User: The target is a DUF91 domain-containing protein from a Candidatus Woesearchaeota archaeon.

Target sequence, possibly a single domain: MYVEELSSIIEDEYDFVLRNIPIYSKRNRLVGEIDLMGIKDDKIDVYEVKCSHRIVKAQKQLKKIKKYYKDKVRNTFFFCGESGALLSV

Starting nanobody sequence: EVQLVESGGGLVQPGGSLRLSCAASDYTVSTMVMGWYRQAPGKGREFVAAIEPDGKAHYADSVKGRFTISRDNSKNTVYLQMNSLRAEDTAVYYCAAIGLLHGVVFYWGQGTQVTVSS

Every effect on binding described here comes from a calculation on modelled structures, not from an experiment.

With each chain numbered sequentially, what does L100A+F106Y do in the binder's CDR3?

Reply: The predicted effect is negative, so the starting design remains the parent sequence. Binder L100 rests against target I23, I34, M37 and Y69, with a backbone hydrogen bond to Y69, while binder F106 meets target I39 and D42. The candidate cannot be placed reliably. Alanine may leave too little side chain for that hydrophobic patch, but its effect cannot be separated from that of the added hydroxyl at 106.

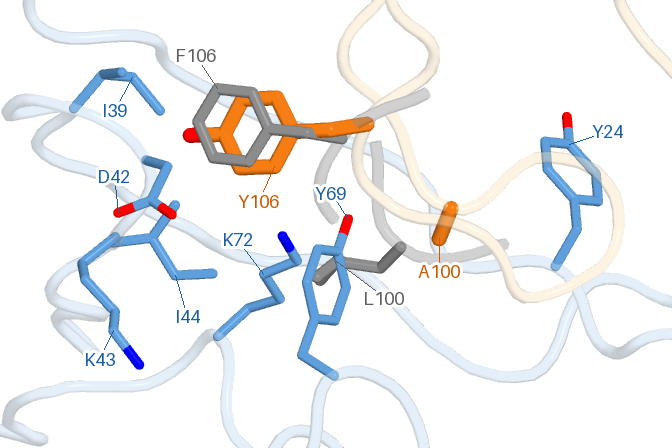
L100A+F106Y near target I39, D42 and Y69, with old side chains gray, new ones orange and target residues blue. Here and below, any dashes link polar atoms that lie close in one sampled model; the text counts only contacts that most of the models share.

User: What about L100W+G103S?

Reply: Predicted binding is essentially unchanged, and the parent sequence stays. W100 keeps the backbone bond and target M37, but otherwise turns to target L18 and I21. S103, like the glycine, only grazes the target. Elsewhere, binder Y37 gains a hydrogen bond to target D15, while binder V105 loses target I44 and K72, so gains and losses may cancel.

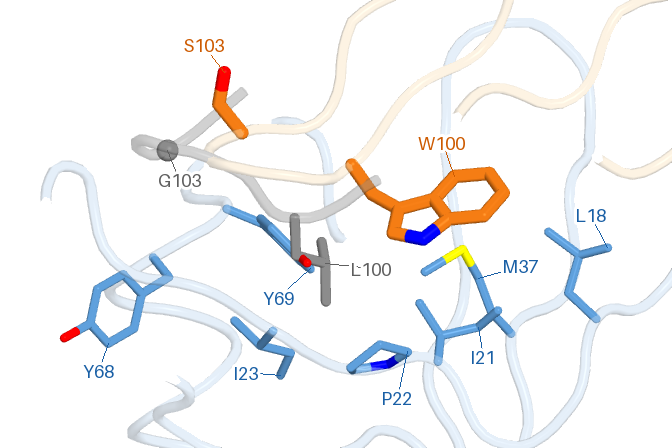
L100W+G103S with target L18, I21, M37 and Y69.

User: How does A50P+V105I fare?

Reply: It is disfavored by the calculation. In the parent sequence, framework residue A50 touches target F16, and V105 lies against target I44, Y69 and K72. No dependable pose emerges for the candidate. Proline could distort the framework strand, or isoleucine could crowd its neighbors.

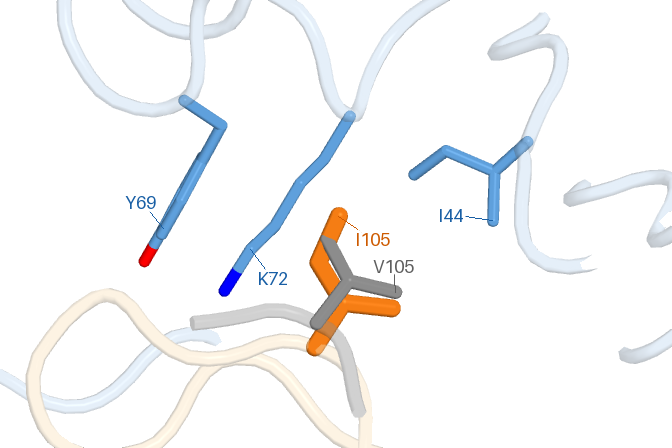
V105I beside target I44, Y69 and K72.

User: And L100Y+G103H?

Reply: This pair is predicted to be neutral and is not kept. Y100 reaches target L18 and I21 and retains the backbone bond to target Y69, while H103 merely brushes target Y68 and Y69. As with tryptophan, a large ring at 100 seems to be accommodated by shifting to neighboring hydrophobic residues.

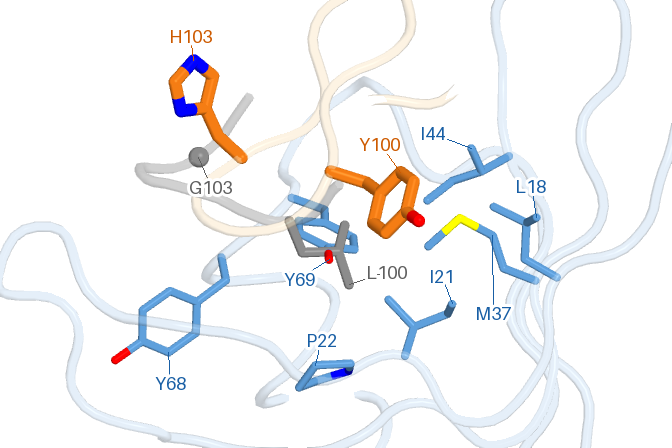
L100Y+G103H with target L18, I21, Y68 and Y69.

User: What happens with T31M+G103W?

Reply: Predicted binding is sharply reduced. Binder T31, in CDR1, has only a glancing contact with target Y24, as G103 does with target Y68 and Y69. Both replacements add bulk, and the candidate has no trustworthy pose. Serine and histidine at 103 appear in neutral candidates, so glycine seems dispensable, although tryptophan may be too large.

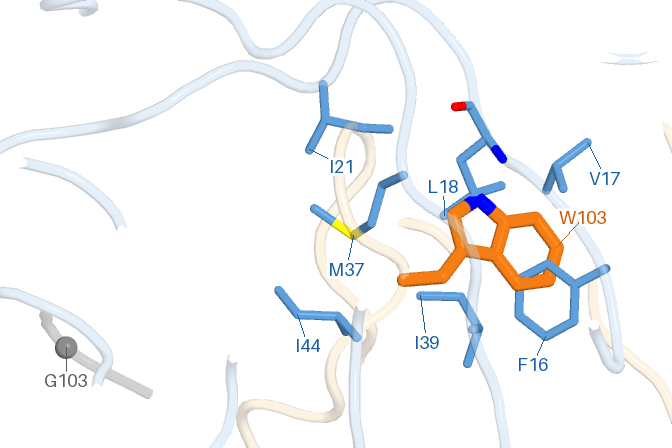
G103W laid onto the parent sequence's pose, with target F16, L18, M37 and I44.

User: What does V33I+H102S do?

Reply: It is predicted to be deleterious. Binder V33 sits against target L18, and binder H102 against target K26. The new contacts are uncertain because the complex is not modelled confidently. An extra methyl might crowd position 33, or the small serine might give up useful surface.

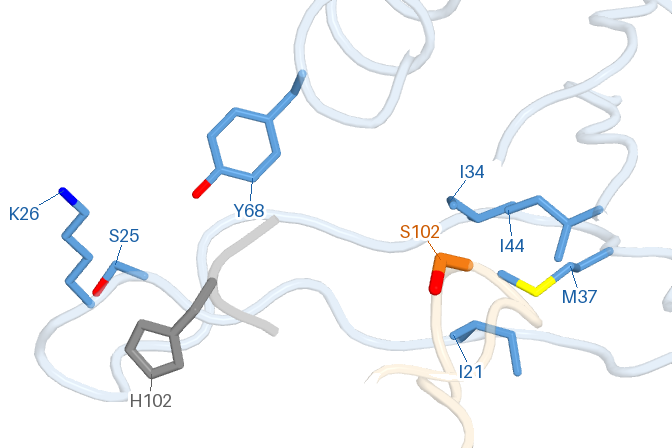
H102S overlaid on the parent sequence's pose, with target S25 and K26.

User: And L100Y+H102F?

Reply: The calculation shows no clear preference, so the parent sequence stands. Y100 again meets target L18 and I21. F102 exchanges target K26 for Y24, S25 and N28, suggesting that this loop region can accept a larger aromatic ring. Binder V104 picks up target I44 as binder V105 lets go of it.

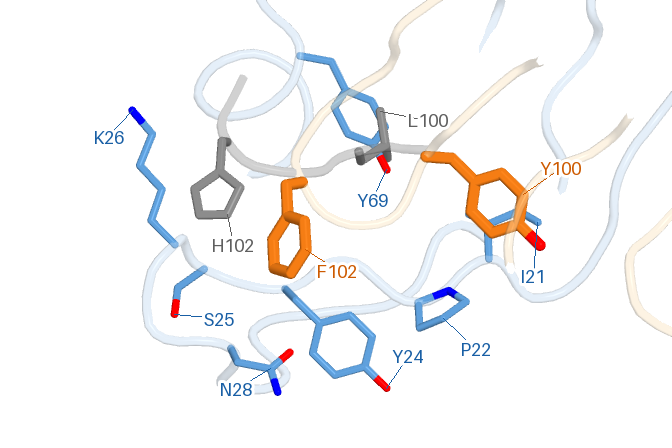
L100Y+H102F with target I21, Y24, S25 and N28.

User: How about T28F+L100D?

Reply: Predicted binding is reduced. Binder T28 has no lasting target contact, whereas L100 occupies the patch around target I23, I34 and M37. Burying a carboxylate there would probably be costly, but that is an inference, since the pose is unresolved and T28F comes with it.

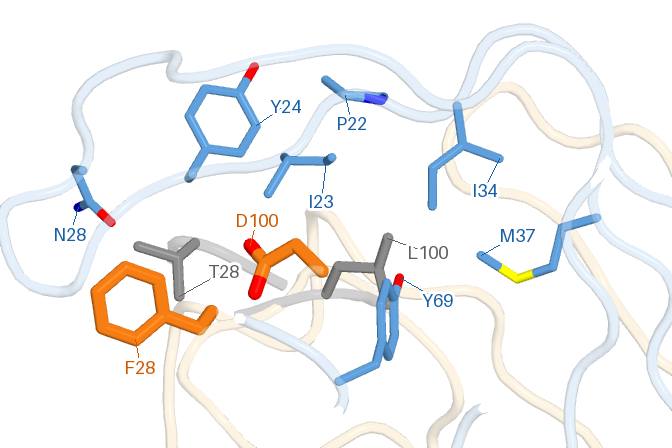
T28F+L100D with target I23, I34, M37 and Y69.

User: What is the result for A50L+L100Y?

Reply: The predicted effect is strongly negative. No reliable model shows what becomes of the contacts from binder A50 to target F16 and binder L100 to the hydrophobic patch. Because L100Y occurs in two neutral candidates, leucine crowding target F16 is a plausible explanation, though A50L is not examined alone.

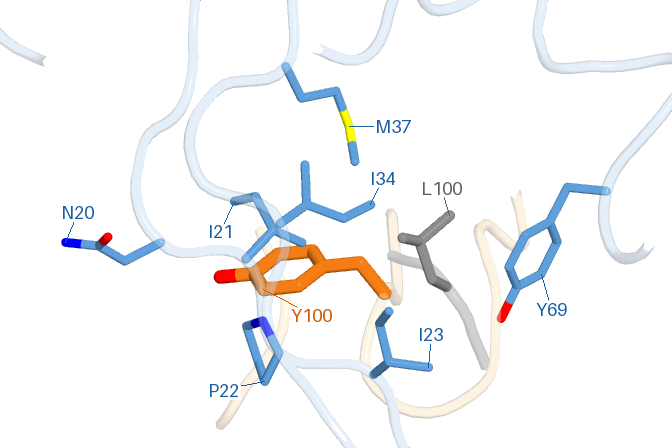
L100Y superimposed on the parent sequence's pose, among target I21, I23, M37 and Y69.

User: And E52D+F106Y?

Reply: The calculation heavily disfavors it. E52, in the binder's CDR2, leans on target L18, and binder F106 on target I39 and D42. Aspartate keeps the charge but shortens the reach, while tyrosine adds a polar tip. Either could matter, and the candidate's placement is too uncertain to tell.

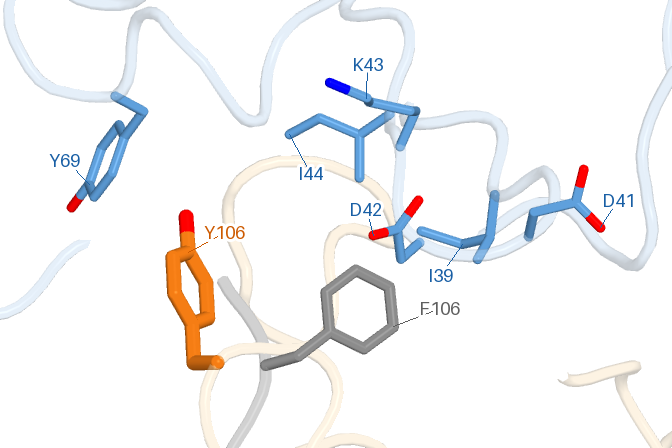
F106Y laid onto the parent sequence's pose, near target I39, D41 and D42.

User: What about A50S+L100I?

Reply: This candidate is predicted to be highly deleterious, and it lacks a credible pose. Serine adds a hydroxyl where alanine meets target F16, and isoleucine moves the branch point of the side chain facing target M37 and Y69. All three candidates altering A50 lose ground, hinting that alanine suits this spot, although each carries a second replacement.

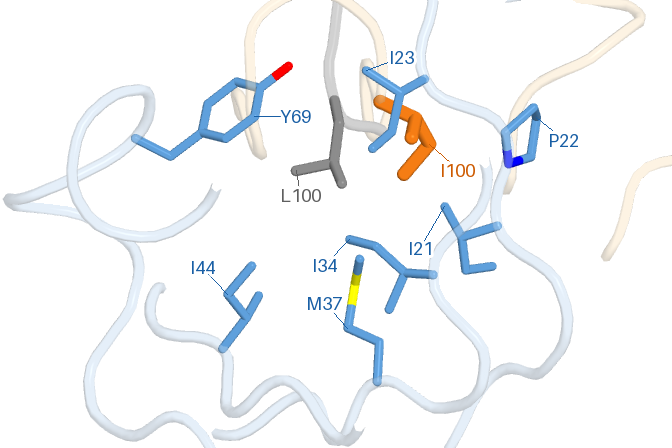
L100I overlaid on the parent sequence's pose, with target I23, I34, M37 and Y69.

User: How does T31S+L100V fare?

Reply: Predicted binding is improved, and this becomes the parent sequence. V100 nestles against target I21 and M37, keeping the backbone bond to Y69, while S31 loses threonine's faint touch on target Y24. Binder L101 gains a backbone-to-backbone hydrogen bond with target Y24, binder Y37 bonds to target D15, and binder V33 reaches target F16. Contacts from binder H102 to target K26 and binder V105 to target I44 and K72 disappear. The compact valine may let CDR3 settle against the target backbone, but S31 could also contribute.

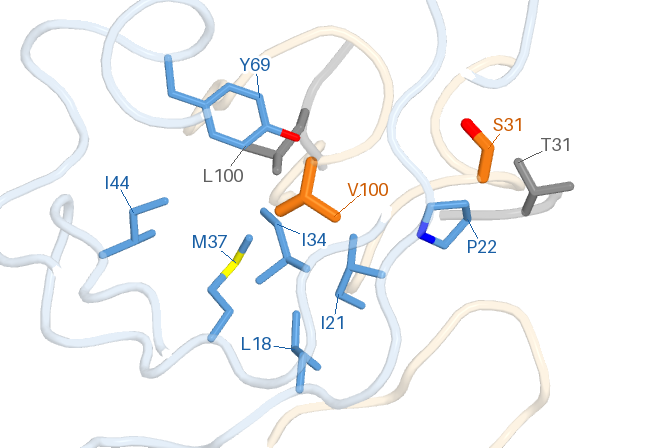
T31S+L100V with target I21, M37 and Y69.

User: From there, what does V100Y+F106Y do?

Reply: Its predicted effect is negative. Y100 keeps target I21 and the backbone bond but trades target M37 for L18. Y106 retains target D42 and loses I39. Giving up either hydrophobic contact might account for the decline.

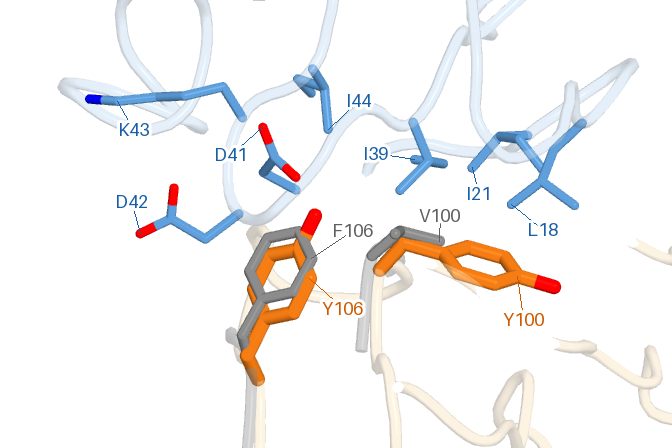
V100Y+F106Y near target L18, I21, I39 and D42.

User: And H102Y+V104L?

Reply: The pair is predicted to be beneficial, and both replacements enter the parent sequence. Beforehand, binder H102 touches target Y24 and hydrogen-bonds to target N28 and the S25 backbone. Y102 lies against all three, keeping only the bond to N28. L104 preserves valine's contacts with target I44, Y69 and K72 and adds K43. Binder V100 also gains target L18. Broader packing may outweigh the loss of binder Y37's bond to target D15 and binder F106's contact with target I39, though neither replacement can be credited alone.

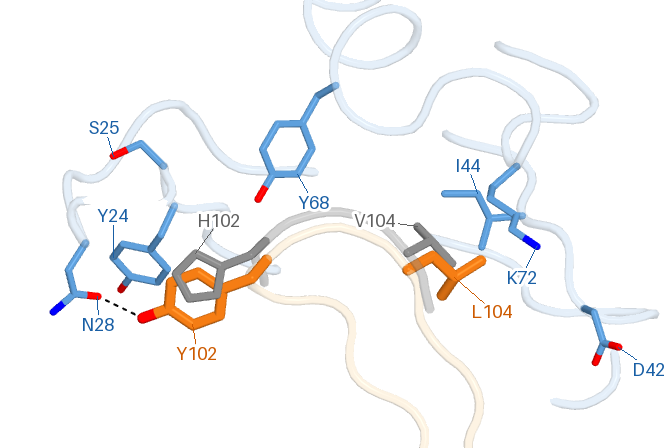
H102Y+V104L with target Y24, S25, N28, I44 and K72.

User: What happens with V29I+S31L?

Reply: Predicted binding is greatly reduced. Neither CDR1 position holds a steady target contact before or after, and the only loss is between binder L104 and target K43. The contacts do not explain so large an effect.

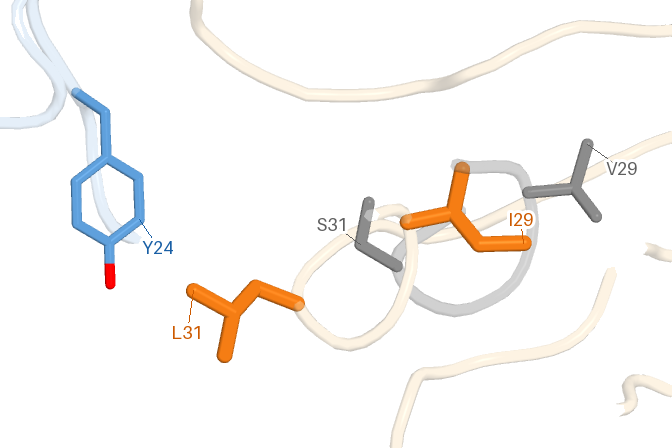
V29I+S31L with target Y24.

User: How about D54G+V105N?

Reply: It is predicted to be neutral and is not carried forward. Binder positions 54 and 105 make no persistent target contact in either this parent sequence or the candidate, which may be why they tolerate such different chemistry.

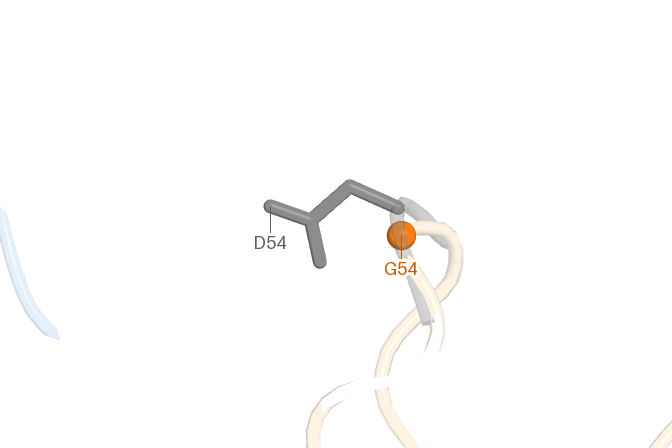
D54G, with no target residue close enough to be drawn.

User: What does I98L+F106L do?

Reply: It is disfavored by the calculation, so the parent sequence is retained. L98 keeps isoleucine's contact with target F16 and adds I39, while L106 still meets target D42. Binder Y37 regains its bond to target D15, and binder L104 loses target K43. These changes offer no clear reason for the outcome, and they show that added contacts need not improve a prediction.

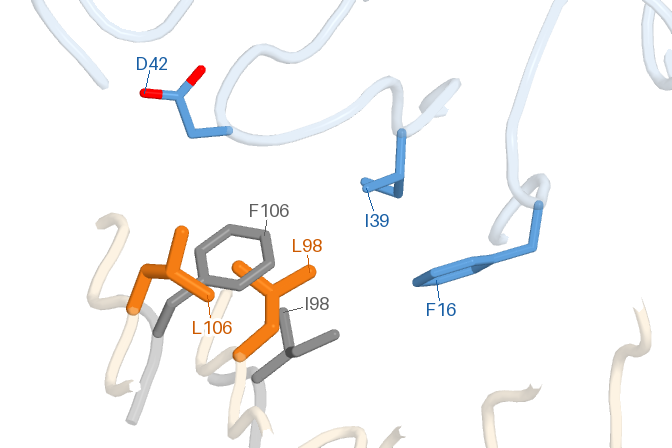
I98L+F106L beside target F16, I39 and D42.

User: Which design comes out best overall?

Reply: The one carrying T31S+L100V+H102Y+V104L. Its predicted binding is much improved over the start, and its interface is modelled with moderate confidence.

Final sequence: EVQLVESGGGLVQPGGSLRLSCAASDYTVSSMVMGWYRQAPGKGREFVAAIEPDGKAHYADSVKGRFTISRDNSKNTVYLQMNSLRAEDTAVYYCAAIGVLYGLVFYWGQGTQVTVSS

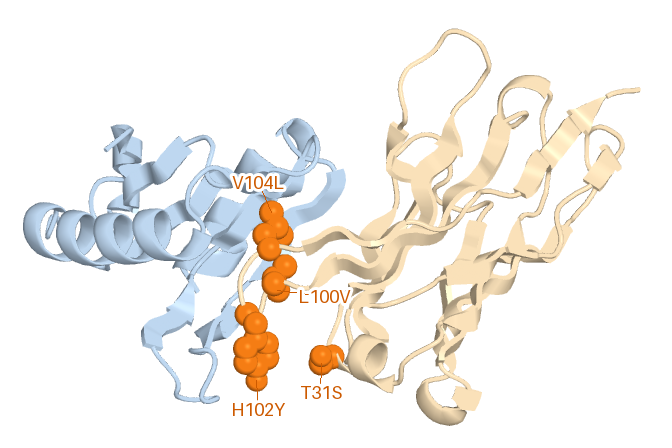
The whole final complex, with the target pale blue, the binder pale orange and side chains that differ from the start as orange spheres.

User: What does this target want from a binder?

Reply: The predictions favor a largely hydrophobic CDR3 anchored by backbone hydrogen bonds, from binder position 100 to target Y69 and from binder L101 to target Y24. The preferred combination has a compact valine at 100 against target L18, I21 and M37, a tyrosine at 102 that covers target Y24 and S25 and bonds to N28, and a leucine at 104 reaching target K43, I44, Y69 and K72. Binder F106 rests on target D42 alongside them.

A second patch, target F16 and L18, is covered by binder V33, F47, A50, E52, H58 and I98. Here the calculations favor the existing residues, particularly the small, nonpolar A50.

They disfavor candidates with alanine or aspartate at 100, tyrosine or leucine at 106, or a bulky methionine or leucine at 31, and large rings at 100 bring no predicted gain. Since every replacement comes paired with another, these preferences for individual positions remain inferences.